Researcher: The target is methylated-DNA--[protein]-cysteine S-methyltransferase from Megamimivirinae.

Target sequence: MDINIINTKLGKIKILSKNGFIYKAYFVEAGEKNKINDYSIADDVKDYFDGVSTKLLSNLKLKGTGFQKKVWKSIQKIPYGETKTYSEIAVEIGFPNSCRAVANACGQNKIALFVPCHRVVGKNNIGGYKWTTQRKKWLLEFEKNNSKLEILYLQNTPT

Starting minibinder: MEGMTLSELRELAQRLLYIKRHSPSRPERRAAHREWPAAAAEHQRVEEEERRTGRPVRARAPQ

Modelled complex:
Amino acid sequence: MDINIINTKLGKIKILSKNGFIYKAYFVEAGEKNKINDYSIADDVKDYFDGVSTKLLSNLKLKGTGFQKKVWKSIQKIPYGETKTYSEIAVEIGFPNSCRAVANACGQNKIALFVPCHRVVGKNNIGGYKWTTQRKKWLLEFEKNNSKLEILYLQNTPT
Amino acid sequence: MEGMTLSELRELAQRLLYIKRHSPSRPERRAAHREWPAAAAEHQRVEEEERRTGRPVRARAPQ
Repeated sequence: MDINIINTKLGKIKILSKNGFIYKAYFVEAGEKNKINDYSIADDVKDYFDGVSTKLLSNLKLKGTGFQKKVWKSIQKIPYGETKTYSEIAVEIGFPNSCRAVANACGQNKIALFVPCHRVVGKNNIGGYKWTTQRKKWLLEFEKNNSKLEILYLQNTPT
Repeated sequence: MEGMTLSELRELAQRLLYIKRHSPSRPERRAAHREWPAAAAEHQRVEEEERRTGRPVRARAPQ
């Protein structure tokens, strides 16, 4: 199991990987020492927070129930700078009455950023986030602001 | 970029955006990320000015 501990604007993120696949990613206390064992993962995280990349390129290994994996895979399809509601995810995975179970699966996410559960919100509220609502709010604003110029440019210069 | 025509600016801005999103080269993606905003803004400025005046406009140096 390879460990990366990387500074970000949201604090340190600890990433556990094996054979080039990420199994866990989560925010840790400031006292943990920085460590880079896989520079491609570290570069991926840096490029995301620098606004260079709108995609995280590292490979993931999702471990969970069949329902959890359906939720997490649906979340992975949410474009950078956009959101979906818990009920929209429930509809997409074929269980339209499972909104609460979808929210539970989001709270069980083991891979911050790479499974972008920060992009799943309530209909009338931001919703919870396993790594604090402060981080969720920051991520949503960051992605929205970073994508704004590209969206406007593309709207004014259709191919 | 200074002195480019509208057509050249459009091609530059579109190429930089493509590189930002799709290049397999991390240095190229990072360079395009730095360069694209100025190119995109100047492309749009020149396009608007040509539409407003009906006359050719050349790109300015980045600010």

Modeller: Every structure and effect on binding here is computed, not measured.

Researcher: What does the binder substitution H33N do to predicted affinity?

Modeller: Leaves it about the same, so the starting design remains our reference. Asn33 keeps touching the target's Val52 but loses histidine's contact with Gly51, including a backbone hydrogen bond. Small shifts elsewhere may compensate.

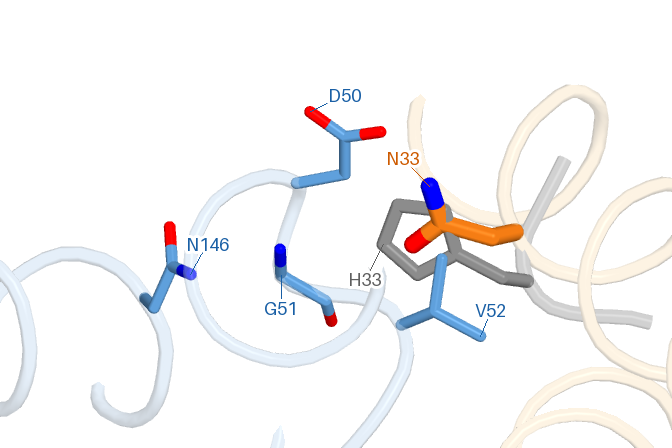
H33N beside Asp50, Gly51 and Val52, with the old side chain gray, the new one orange and target residues blue. These views use one predicted model apiece and draw its polar contacts as dashes; the text counts only contacts that most of the models share.

Researcher: If we make R26K, do we lose affinity?

Modeller: Yes, predicted affinity falls. Arg26 forms salt bridges with the target's Asp43 and Asp47; lysine pairs with Asp44 instead, and the binder's Arg30 loses its bridge to Asp50. Arginine's broad charged tip probably spans this acidic patch better.

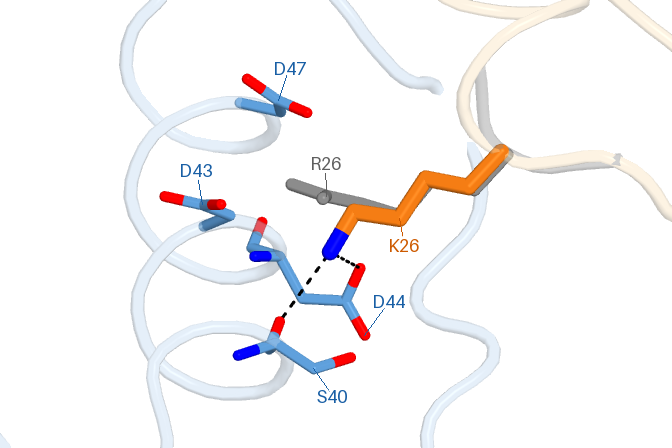
R26K near the target's Asp43, Asp44 and Asp47, with the old binder overlaid on the new pose.

Researcher: True or false: R30Y+P37W would cost some binding.

Modeller: False; it gains predicted binding and becomes the reference. Arg30 bridged the target's Asp47 and Asp50 but sat near its like-charged Lys46. Tyrosine hydrogen-bonds to both aspartates without that repulsion and keeps the Val52 contact. Trp37 rests on the target's Leu149, which proline only grazed. This trial can't divide the credit.

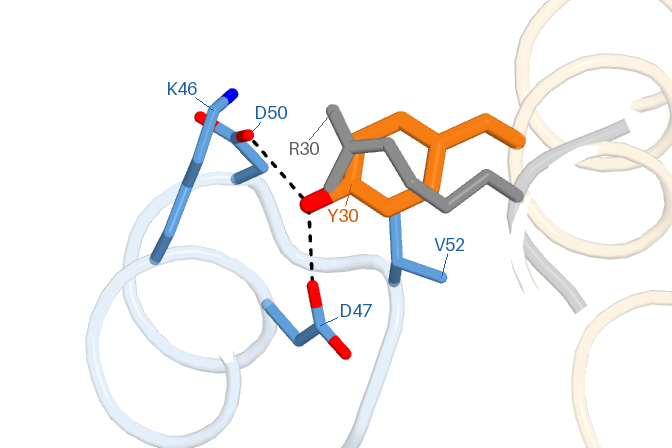
R30Y among the target's Lys46, Asp47, Asp50 and Val52.

Researcher: Does L17M+H33Q bind better or worse than the reference?

Modeller: Far worse, by prediction. Met17 still meets the target's Glu150, Tyr153 and Leu154, and Gln33 keeps histidine's contacts with Val52 and the Asp50 backbone. The binder's Ala40 loses a backbone hydrogen bond to Tyr153, but that hardly explains so large a drop.

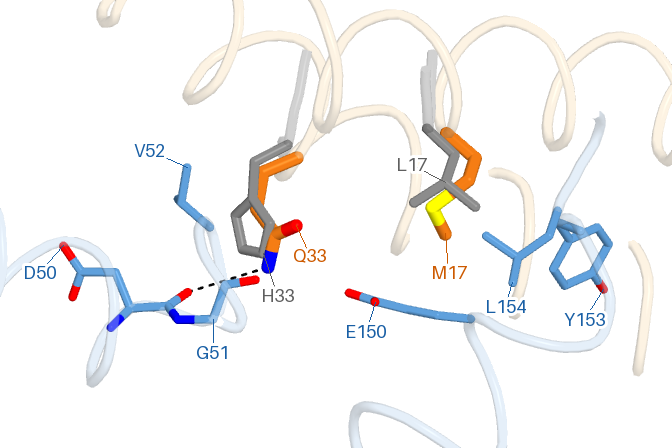
L17M+H33Q with the target's Asp50, Val52, Glu150, Tyr153 and Leu154.

Researcher: What does H33D+A40L do to affinity?

Modeller: Reduces it sharply in the prediction. Asp33 loses the hydrogen bond to the target's Asp50 backbone and brings negative charge to an acidic area. Leu40 loses alanine's Leu149 contact and hydrogen bond to Tyr153. The binder's Leu17 and Trp36 also leave Tyr153, suggesting crowding, though either substitution could be responsible.

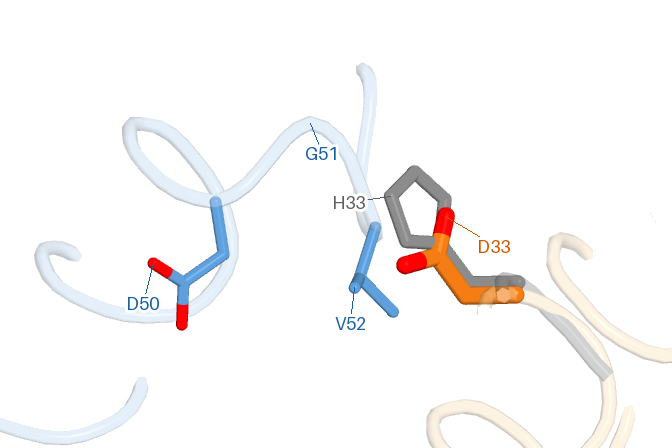
H33D beside the target's Asp50, Gly51 and Val52.

Researcher: Do we lose affinity with W36F?

Modeller: No, we're predicted to gain it, and this becomes the reference. Phenylalanine, on the binder's second helix, touches the same target residues as tryptophan: Leu149, Glu150 and Tyr153. The smaller ring may fit more comfortably, though the contacts don't establish why.

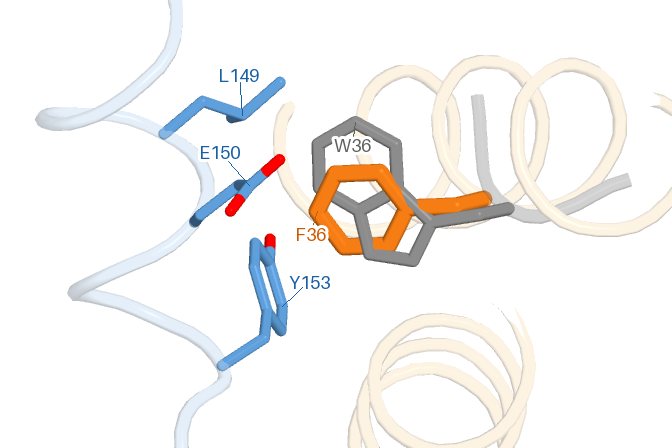
W36F against the target's Leu149, Glu150 and Tyr153.

Researcher: True or false: P24S would weaken binding.

Modeller: False; predicted binding is retained, and the reference stays. Neither proline nor serine in this binder loop makes lasting contact with the target.

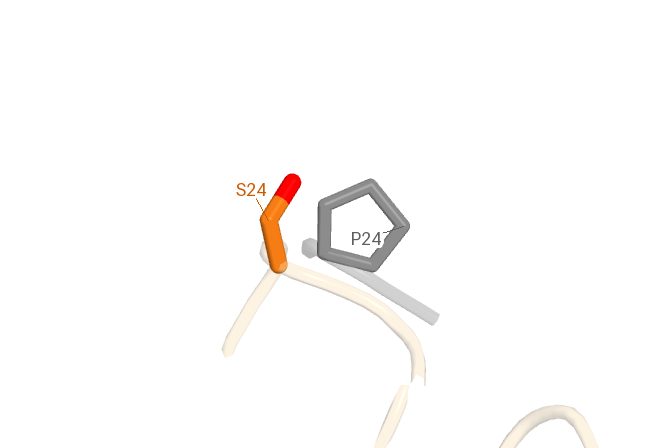
P24S, with no target residue near enough to draw.

Researcher: Is A13Q+F36L a better or worse binder?

Modeller: Much worse, as modelled. Gln13 touches the target's Tyr153 as alanine did, but Leu36 gives up all of phenylalanine's steady contacts. The binder's Ala40 and His43 also lose their hydrogen bonds to Tyr153. Leucine may be too small to replace the ring, although Gln13 could contribute.

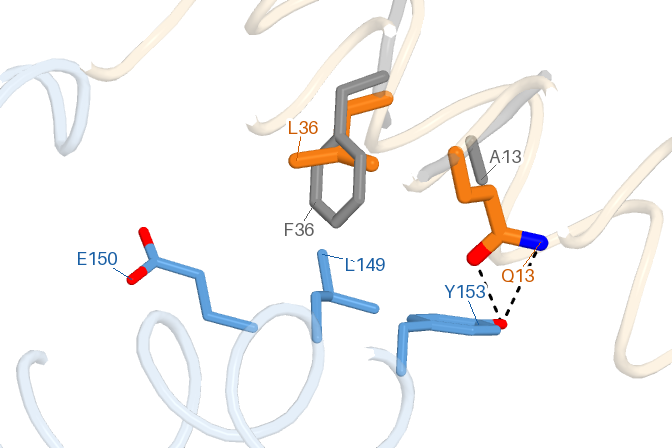
A13Q+F36L with the target's Leu149, Glu150 and Tyr153.

Researcher: How does W37L affect affinity?

Modeller: It raises predicted affinity, so we carry it forward. Leucine only brushes the target's Leu149, where tryptophan packed, and the binder's Ala40 loses its Leu149 contact too. The contacts don't explain the gain, but a large ring appears unnecessary here.

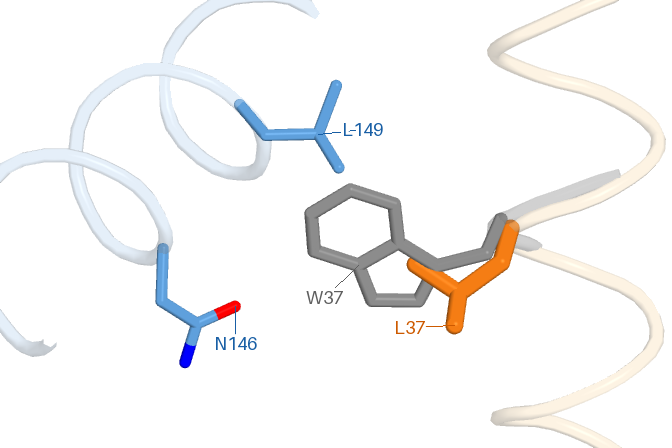
W37L near the target's Asn146 and Leu149.

Researcher: If we make L17K, does affinity fall?

Modeller: Yes, steeply in the prediction. Lysine gains a salt bridge and backbone hydrogen bond with the target's Glu150, but loses leucine's contact with Leu154. The binder's Lys20 and Phe36 also lose some packing. The new polar bonds probably can't repay placing a charge in this hydrophobic patch.

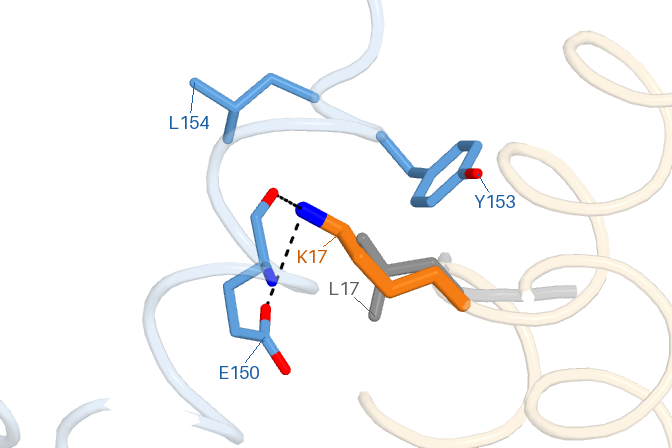
L17K beside the target's Glu150, Tyr153 and Leu154.

Researcher: True or false: K20Y+F36Y would cost binding.

Modeller: True, with a large predicted loss. In the reference, Lys20 links the target's Gly51, Val52 and Glu150, while Phe36 lies against Leu149, Glu150 and Tyr153. The variant has no reliable placement on the target, so its contacts can't be interpreted.

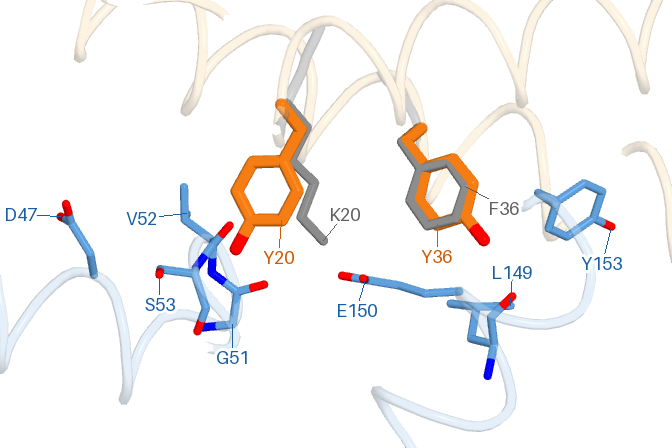
K20Y+F36Y overlaid on the earlier design's pose, near the target's Gly51, Val52, Leu149, Glu150 and Tyr153.

Researcher: Does R21E bind better or worse than the reference?

Modeller: Worse; predicted binding drops. Arg21, on the binder's first helix, forms a salt bridge with the target's Glu150 and touches Leu154. Glutamate loses both and sets two negative charges close together, which likely repel.

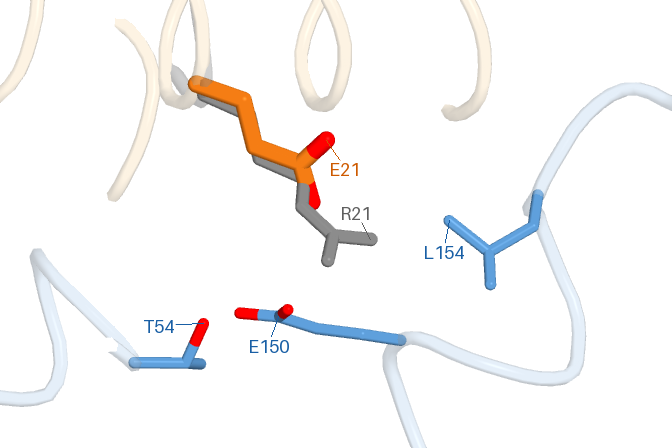
R21E near the target's Thr54, Glu150 and Leu154.

Researcher: What does I19E do to affinity?

Modeller: Leaves the prediction essentially unchanged, and we keep the reference. Neither side chain engages the target steadily, which probably explains why the charge is tolerated.

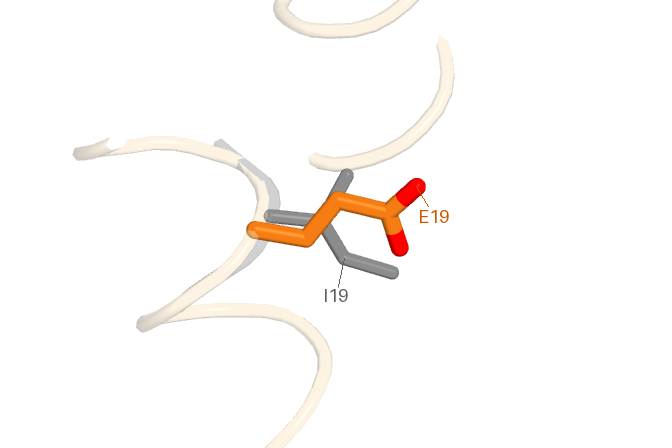
I19E, with no target residue within drawing range.

Researcher: Do we lose affinity with R10V+R26A?

Modeller: Yes, it's predicted to fall. Position 10 barely reaches the target's Tyr153 either way, whereas Ala26 forfeits the salt bridges to its Asp43 and Asp47. That loss is the likelier cause and agrees with R26K, but this pair doesn't isolate it.

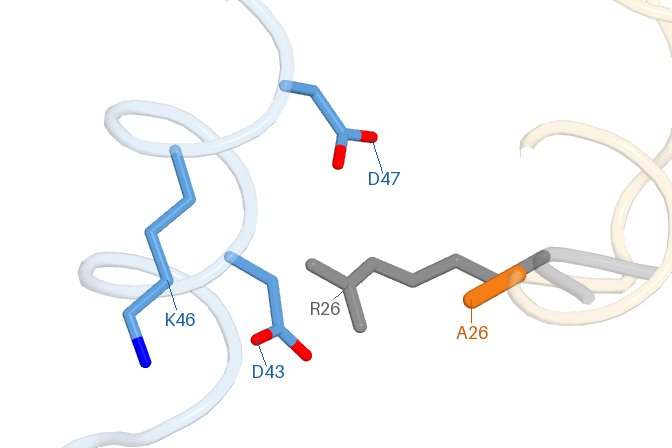
R26A opposite the target's Asp43, Lys46 and Asp47.

Researcher: True or false: K20V would reduce binding.

Modeller: True, predicted binding declines. Valine still touches the target's Val52, but can't form lysine's salt bridge to Glu150 or hydrogen bond to the Gly51 backbone. New hydrogen bonds elsewhere apparently don't compensate.

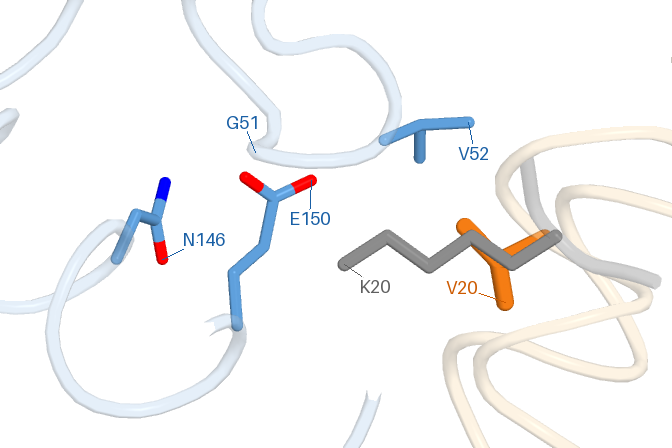
K20V among the target's Gly51, Val52, Asn146 and Glu150.

Researcher: Is F36Y on its own better or worse?

Modeller: Worse, according to the prediction. Tyrosine hydrogen-bonds to the target's backbone at Leu149 and Glu150 and still packs against Leu149 and Tyr153, but no longer against Glu150. Accommodating the hydroxyl may displace the ring. The drop is smaller than with K20Y+F36Y, suggesting Tyr20 added to that loss.

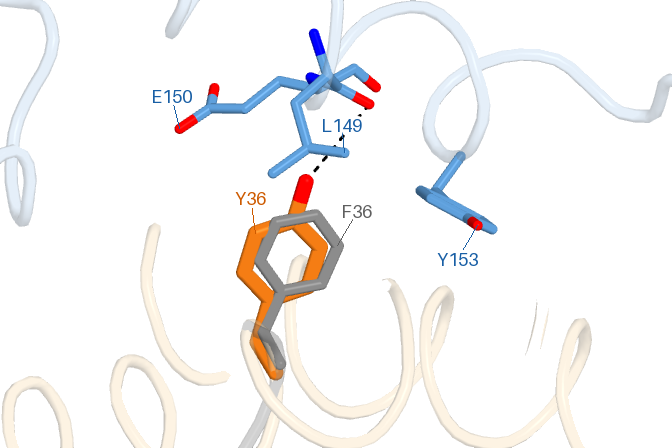
F36Y against the target's Leu149, Glu150 and Tyr153.

Researcher: Which design is best overall?

Modeller: The one carrying R30Y+W36F+P37L relative to the start. It is predicted to bind far better, with a confidently modelled interface.

Final sequence: MEGMTLSELRELAQRLLYIKRHSPSRPERYAAHREFLAAAAEHQRVEEEERRTGRPVRARAPQ

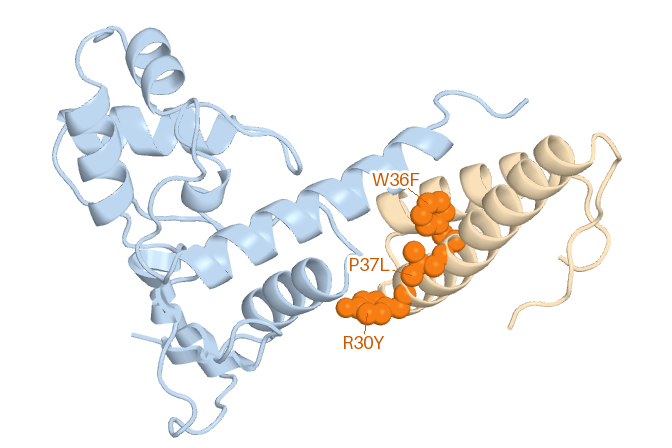
The final complex, with the target pale blue, the binder pale orange and side chains that differ from the start as orange spheres.

Researcher: What does this target want from a binder?

Modeller: The predictions favor hydrophobic packing around the target's Leu149, Tyr153 and Leu154: leucine at binder position 17 and phenylalanine at 36, which beats both tryptophan and tyrosine. Ala13, Ala40 and His43 also meet Tyr153, though none was changed alone. At 37, leucine is preferred to tryptophan.

They also favor positive side chains facing the target's acids: Lys20 and Arg21 at Glu150, and Arg26 at Asp43 and Asp47. Tyr30 hydrogen-bonds to Asp47 and Asp50, though its benefit was never isolated. Position 33 accepts histidine, or asparagine in the starting design, while 19 and 24 tolerated the changes tried.

The predictions argue against lysine at 17, a hydroxyl on the ring at 36, negative charge at 21, and replacing Lys20 or Arg26. Extra polar bonds don't necessarily help when packing is lost.